User: The target is a PTS EIIA type-2 domain-containing protein.

Target sequence: MIWEKLKVFEKHLPPSRKEALKVILEKIDKEGELEEFLEKEHLFSPSIGKGILLYKKKGGDGILIGTCEKVFDYEPFDTVPPKILVVLFLPDEEKTYISTLSRLFHLMNQSSVREGIMEAKSLEELRQIIKKEEEELFRE

Starting binder: SYKEKIEELAEAIKKIKNKKDIKKVAKGLKKLLKYVIKDAKDDDELIEDVVDLFINFRVAASPTDSDFSKLLQKFLAMDNLEDFLEFIDDIIEQ

The predicted pose of the binder on its target:
Amino acid sequence: MIWEKLKVFEKHLPPSRKEALKVILEKIDKEGELEEFLEKEHLFSPSIGKGILLYKKKGGDGILIGTCEKVFDYEPFDTVPPKILVVLFLPDEEKTYISTLSRLFHLMNQSSVREGIMEAKSLEELRQIIKKEEEELFRE
Amino acid sequence: SYKEKIEELAEAIKKIKNKKDIKKVAKGLKKLLKYVIKDAKDDDELIEDVVDLFINFRVAASPTDSDFSKLLQKFLAMDNLEDFLEFIDDIIEQ
């Protein structure tokens, strides 16, 4: 479940996306991996639309989410100014890699989830918002 | 090397302006995806790049809310590379 993978929630990130990524990675002592996340940015857009930048790599299993009061310094294809940063550590297995991304995108497509991210005040509050939305969306 | 093909497709995605461009990119993605499924399932970096291409294609191809919802529904049903092939065929058929 996506809500179980949430490890960090950091509000008020700097509008420099590279500095924001560094700040959020520092929360888990992984700032040394910054360049690995940025390596493909010249080739692939980090924007997944609707105001969200996504950085991901294989190795691990966890999600870091942060927000910016202004907008991050990236111009996305859908022209929605980015205010949400998602950092995703993915398992190596292909099925889990693909299904985790698919589930994350479904959640982020929900305006209630995006608004919840902007309004939540703590990691635990955000976990509960995501848990509720994920249970409703994927009903098992 | 399929690295050059990935770069070509990534640049084409940035230049999508209409449905004709979408279908042209979709056909290129289909060819690349068939190669990965058949001959390169153990190439993790190539698989990651193909997934990144599909993510970028989804955003560039469907900027409106209703179009985004339709594409997102198919994207959410994906558990493996073969599901991406089905998604891309649906795009080409439109």

Reply: All structures and binding effects here are computed predictions, not measurements.

User: Give a verdict on F68N+L76Y: tighter, looser, or same binding?

Reply: Tighter, by prediction, making this the best design so far. In binder helix 4, Leu76 touches target His106; Tyr76 also reaches Phe105 and hydrogen-bonds to Asn109. Binder loop residue 68 gives up target Lys50 and Asn109. The polar-tipped ring may outweigh that loss, but neither swap is isolated.

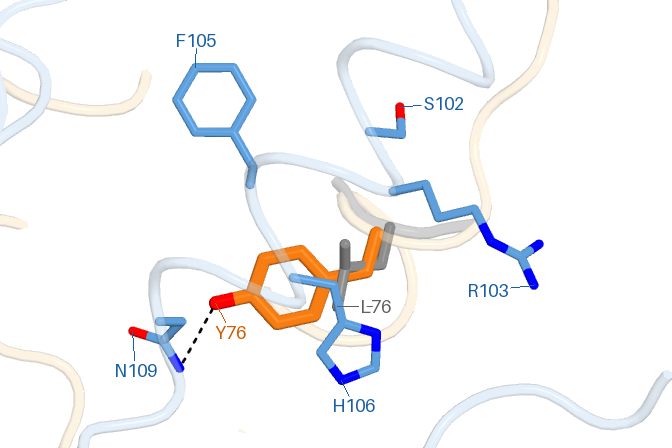
L76Y (old side chain gray, new orange) beside target Phe105, His106 and Asn109 (blue). Dashes in these pictures mark polar contacts in a single prediction; the description keeps to bonds found in a majority of the models.

User: Is F75L+D79W something I'd regret ordering, binding-wise?

Reply: Probably; predicted binding gets worse. Binder Phe75 rests against target Phe105 and bonds to Ser102 through its backbone, whereas leucine only grazes Ser102. In the binder's loop, Trp79 keeps target Ser99 but loses aspartate's salt bridge to Lys95. Either loss could matter.

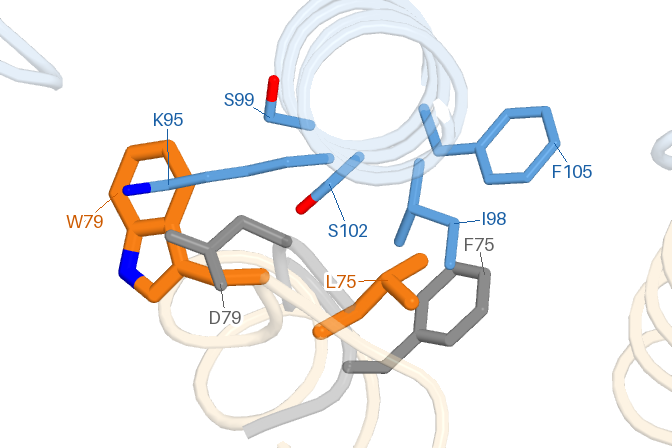
F75L+D79W with target Lys95, Ser99, Ser102 and Phe105.

User: Is the effect of I55V+L81K on affinity positive, negative, or null?

Reply: Negative, as modelled. In binder helix 3, Ile55 spans target Lys56, Leu101 and Phe105; the shorter valine reaches only Phe105. In binder helix 5, Lys81 gains a salt bridge to target Glu94 but loses leucine's contact with Ile98. Reduced hydrophobic packing is a plausible cause.

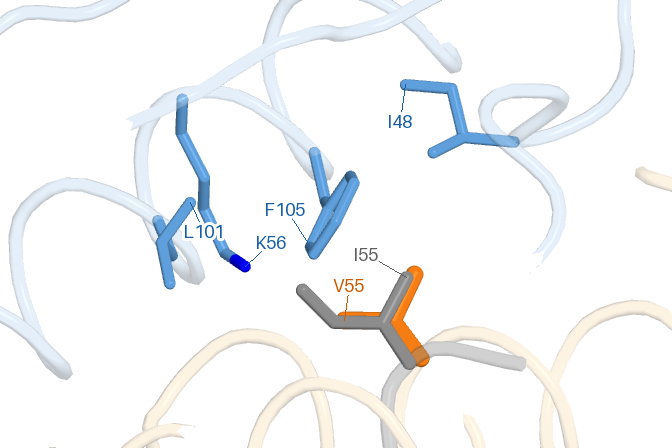
I55V with target Lys56, Leu101 and Phe105.

User: Verdict on K14L+D79V?

Reply: Detrimental to predicted binding. In binder helix 1, Leu14 meets target Phe77, where lysine only brushes His42 and Leu43. Binder Val79 keeps target Ser99 but drops Lys95, salt bridge included. The two effects cannot be separated.

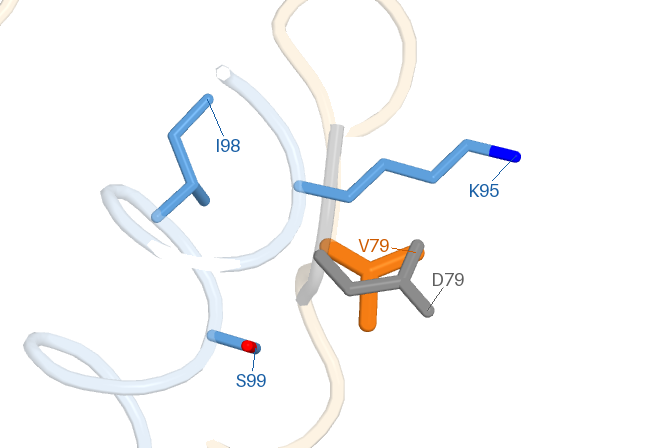
D79V with target Lys95, Ile98 and Ser99.

User: Should D65E go into the affinity-maturation round?

Reply: Optional; computed binding seems unaffected, so it isn't carried forward. Binder loop residue Asp65 has no lasting contact here, and the longer glutamate only skims target Lys50.

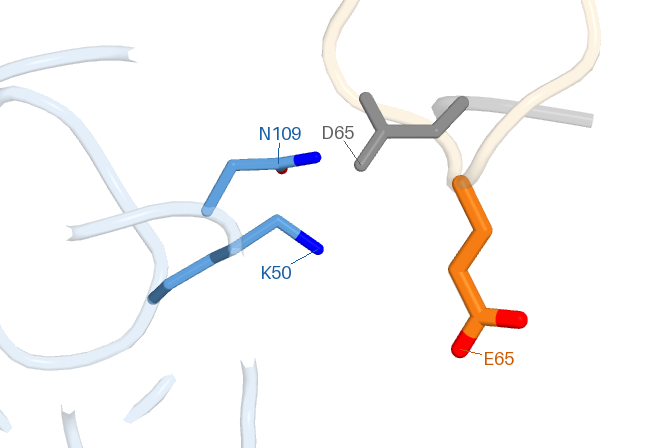
D65E with target Lys50 and Asn109.

User: Could E7Y+K14R cost the binder some of its grip on the target?

Reply: No, the predicted grip stays about as before. Binder residue 7 leans on target Leu43 either way. Binder Arg14 adds a hydrogen bond to that leucine's backbone, without evident benefit.

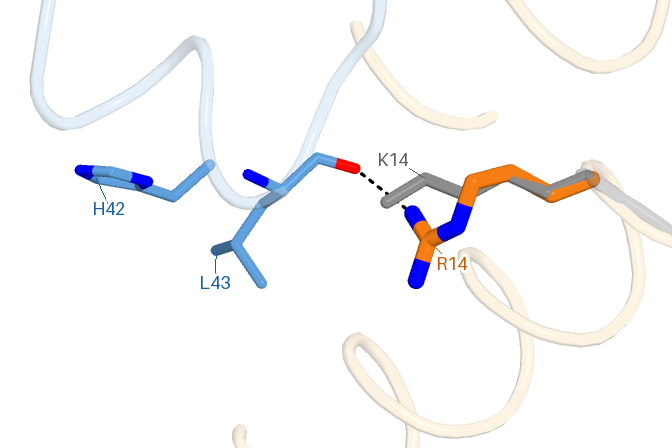
K14R with target His42 and Leu43.

User: Give a verdict on E48D: tighter, looser, or same?

Reply: Tighter, by prediction; it joins F68N+L76Y in the best design so far. In binder helix 3, Glu48 contacts target Lys58 and bonds to its backbone. Aspartate keeps that, forms salt bridges with target Lys40 and Lys56, touches Lys57 and hydrogen-bonds to Tyr97. The charge is unchanged, so the shorter side chain apparently fits this lysine cluster better. Elsewhere, binder Asp79 loses its salt bridge to target Lys95, suggesting that bridge is dispensable.

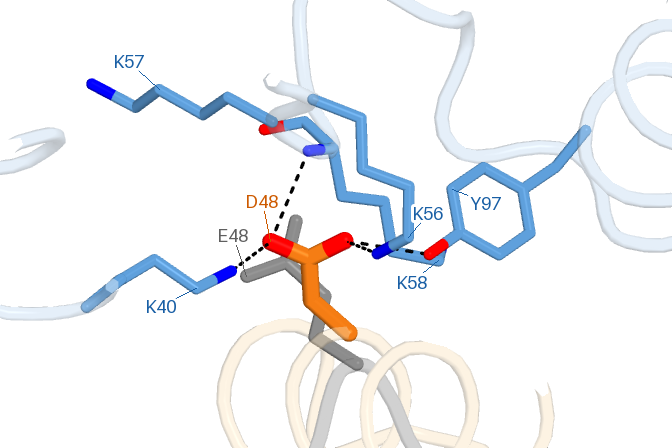
E48D with target Lys40, Lys56, Lys58 and Tyr97.

User: Would I regret ordering M78H?

Reply: Probably; predicted binding gets far worse. Both methionine and histidine in this binder loop bond to target Ser102 through their backbone. Binder Asp44 and Ile47 lose packing against target Lys58, but the local contacts don't explain so large a drop.

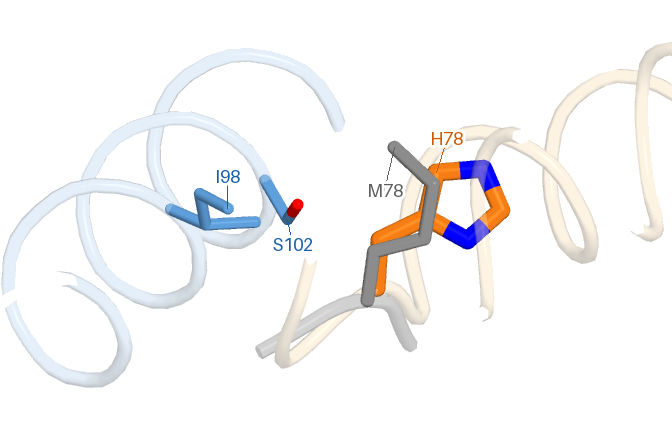
M78H with target Ile98 and Ser102.

User: Is the effect of L53A positive, negative, or null?

Reply: Essentially null for modelled affinity. Alanine in binder helix 3 still touches target Phe44, so leucine's bulk seems unnecessary.

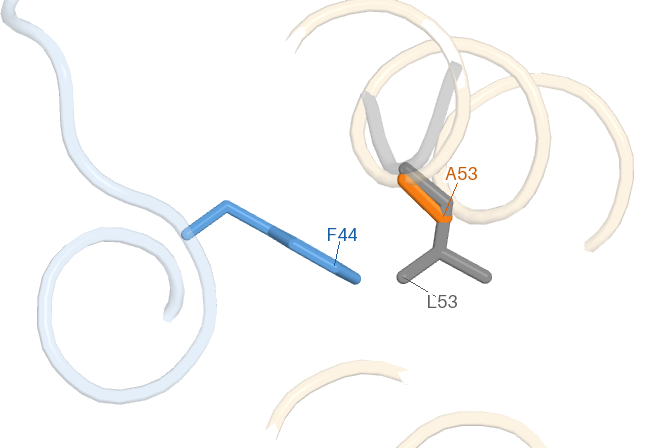
L53A with target Phe44.

User: Verdict on I55E+D79K?

Reply: Strongly detrimental, as computed. Binder Glu55 loses target Lys56 and Leu101 and puts a charge against hydrophobic Phe105, which is probably costly. Binder Lys79 only grazes target Lys95 and Ser99, where aspartate packs, and may contribute too.

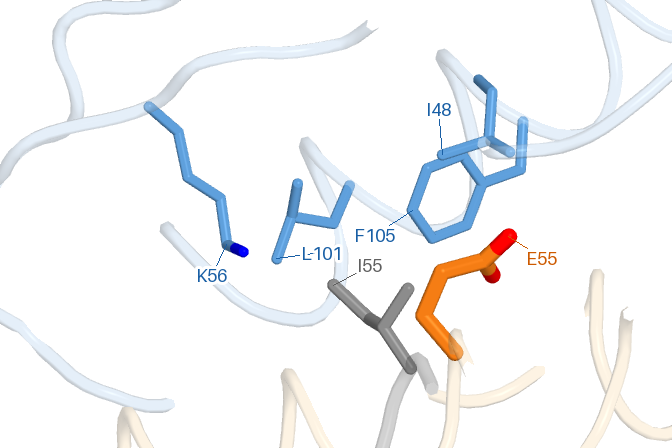
I55E with target Lys56, Leu101 and Phe105.

User: Should N56Q go into the maturation round?

Reply: Optional; predicted binding seems unaffected. Glutamine in binder helix 3 keeps target Phe44 but lacks asparagine's hydrogen bond to the Ser45 backbone, which therefore looks expendable.

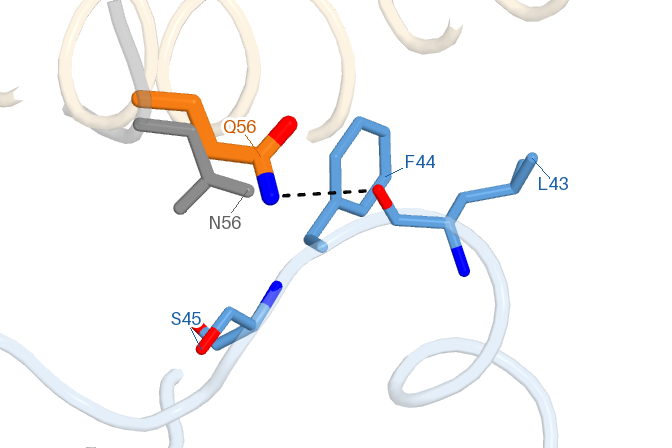
N56Q with target Phe44 and Ser45.

User: Could D44K cost the binder some grip?

Reply: No, the modelled grip holds about steady. In binder helix 3, Asp44 pairs with target Lys58 but sits near the like-charged Asp92. Lysine pairs with target Asp92 instead, plausibly an even trade.

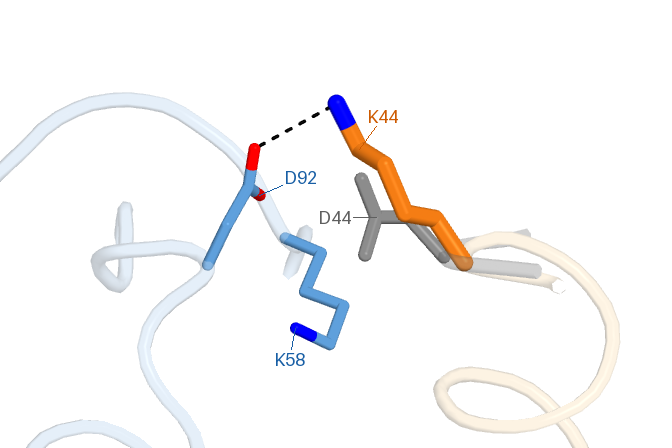
D44K with target Lys58 and Asp92.

User: And D52S: tighter, looser, or same?

Reply: About the same, by prediction. In binder helix 3, Asp52 forms salt bridges with target Lys40 and Lys56. Serine loses both, but hydrogen-bonds to Lys56 and stays against target Phe44, which may suffice.

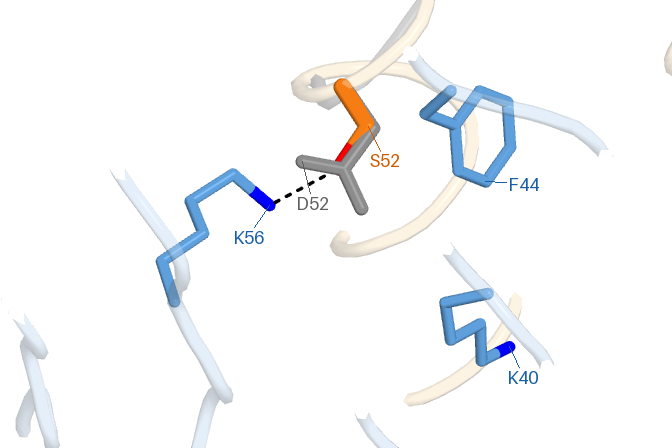
D52S with target Lys40, Phe44 and Lys56.

User: Is S62E+P63K something I'd regret ordering?

Reply: Not really; expected binding is about unchanged. Neither binder loop residue starts with a stable contact, and Glu62 gains none. Binder Lys63 touches target Phe77 and bonds to its backbone, perhaps offset by hydrogen bonds lost elsewhere.

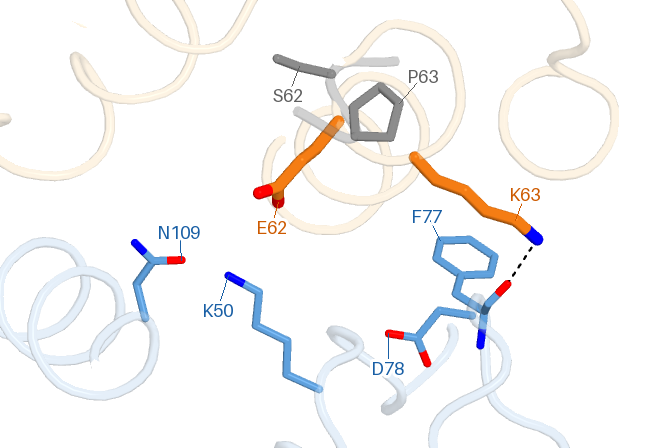
S62E+P63K with target Lys50, Phe77 and Asp78.

User: Is K14N positive, negative, or null for affinity?

Reply: Roughly null, as computed. Binder Lys14 now hydrogen-bonds to the backbone of target His42. Asparagine loses contact, suggesting that bond contributes little.

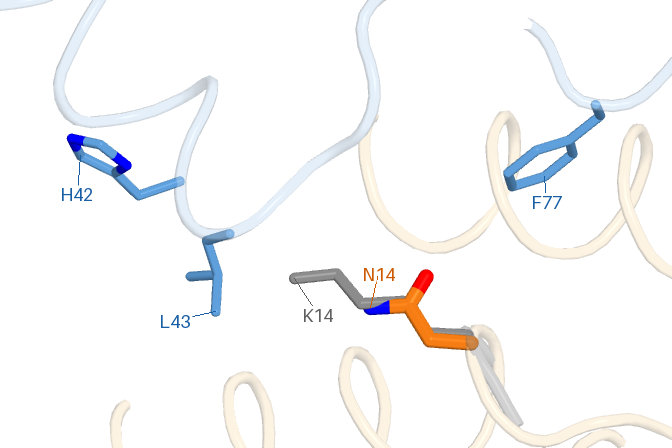
K14N with target His42, Leu43 and Phe77.

User: Verdict on D48Y+D67E?

Reply: Strongly detrimental to predicted binding. Binder Tyr48 lies against target Lys58 and Tyr97 and bonds to the Asp92 backbone, but forfeits the salt bridges to Lys40 and Lys56. Losing that charge is a likely cause, though binder loop residue 67 also loses its hydrogen bond to target Asn109.

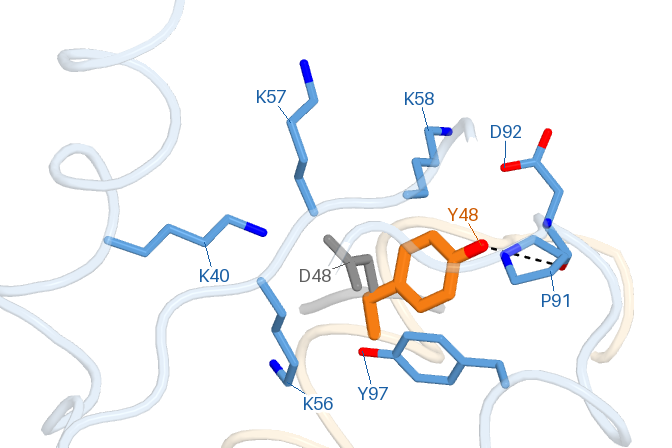
D48Y with target Lys40, Lys56, Lys58, Asp92 and Tyr97.

User: Should D52S+D79K go into the maturation round?

Reply: Optional; modelled binding seems unaffected. Binder Ser52 again trades salt bridges for a hydrogen bond to target Lys56, while binder Lys79 keeps target Lys95 but not Ser99. This candidate tolerates D79K, pointing to I55E as the likelier problem in I55E+D79K.

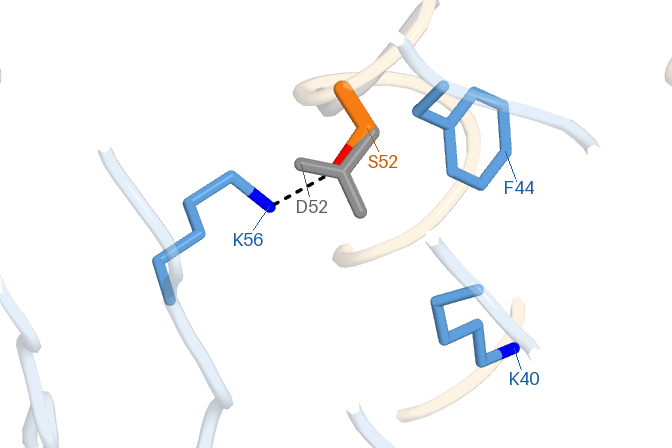
D52S beside target Lys40, Phe44 and Lys56.

User: Could D65E+Y76L cost some grip?

Reply: Yes, the predicted grip loosens. Binder Leu76 retains target Phe105 and His106 but loses Asn109, consistent with tyrosine's hydroxyl being useful. However, binder Asp65 now has a salt bridge to target Lys50 that glutamate loses, so the earlier neutral result doesn't clear D65E.

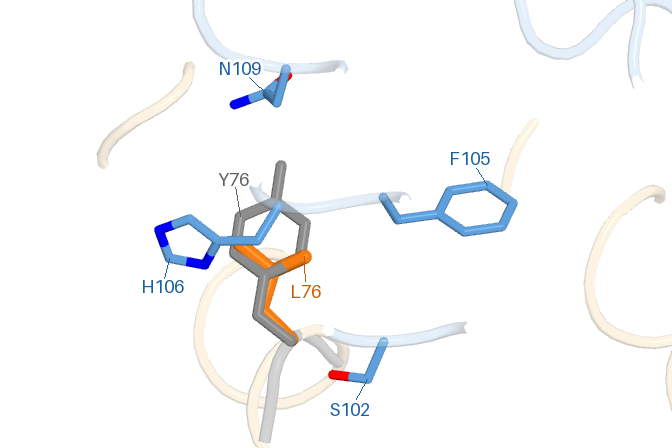
Y76L with target Phe105, His106 and Asn109.

User: Give a verdict on V51D: tighter, looser, or same?

Reply: Looser, by prediction. In binder helix 3, Val51 nestles against target Lys56 and Tyr97. Aspartate loses Lys56 and hydrogen-bonds to Tyr97, while binder Asp48 loses its own bond to that tyrosine. Another acid so close may disturb Asp48's network.

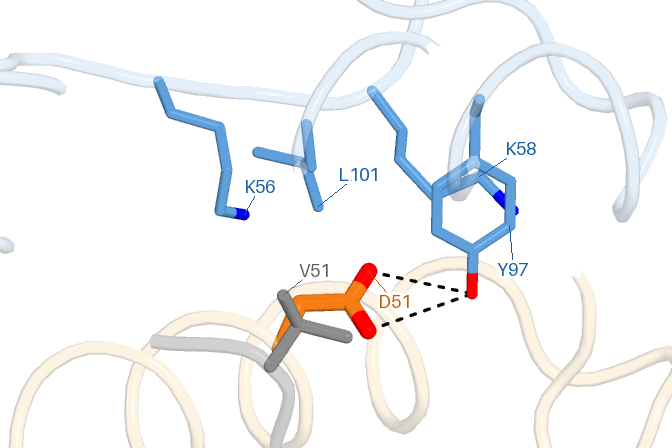
V51D with target Lys56, Lys58 and Tyr97.

User: Which candidate is best overall?

Reply: The one carrying E48D+F68N+L76Y, which has a confidently modelled interface and is predicted to bind better than the starting binder.

Final sequence: SYKEKIEELAEAIKKIKNKKDIKKVAKGLKKLLKYVIKDAKDDDELIDDVVDLFINFRVAASPTDSDNSKLLQKFYAMDNLEDFLEFIDDIIEQ

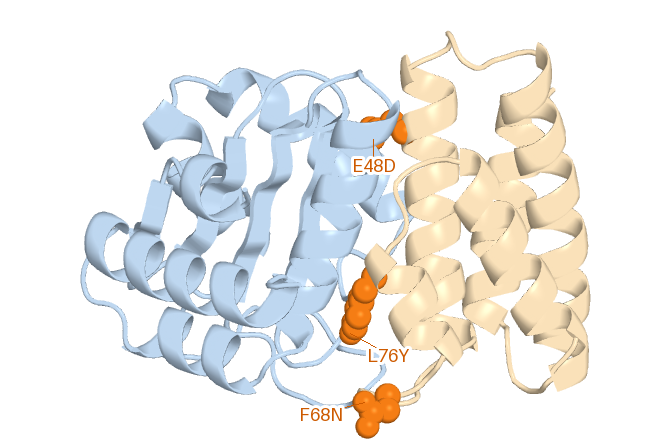
The final complex, target pale blue and binder pale orange, with the E48D+F68N+L76Y side chains as orange spheres.

User: What does this target want from a binder?

Reply: The predictions favor a short acid, aspartate, at binder position 48, among target Lys40, Lys56, Lys58 and Tyr97. That is the only gain traced to a single swap. Nearby, they favor hydrophobic side chains: binder Val51 against target Tyr97, and binder Ile55 against target Leu101 and Phe105. Paired swaps also support keeping binder Phe75 and Tyr76 along the target helix bearing Phe105 and Asn109, and binder Leu81 against target Ile98.

They disfavor acids at binder position 51 and probably 55, histidine in place of Met78, and probably a bulky, uncharged ring at 48. Binder positions 7, 44, 52, 53, 56, 62 and 63 tolerate the swaps tried, with no predicted gain.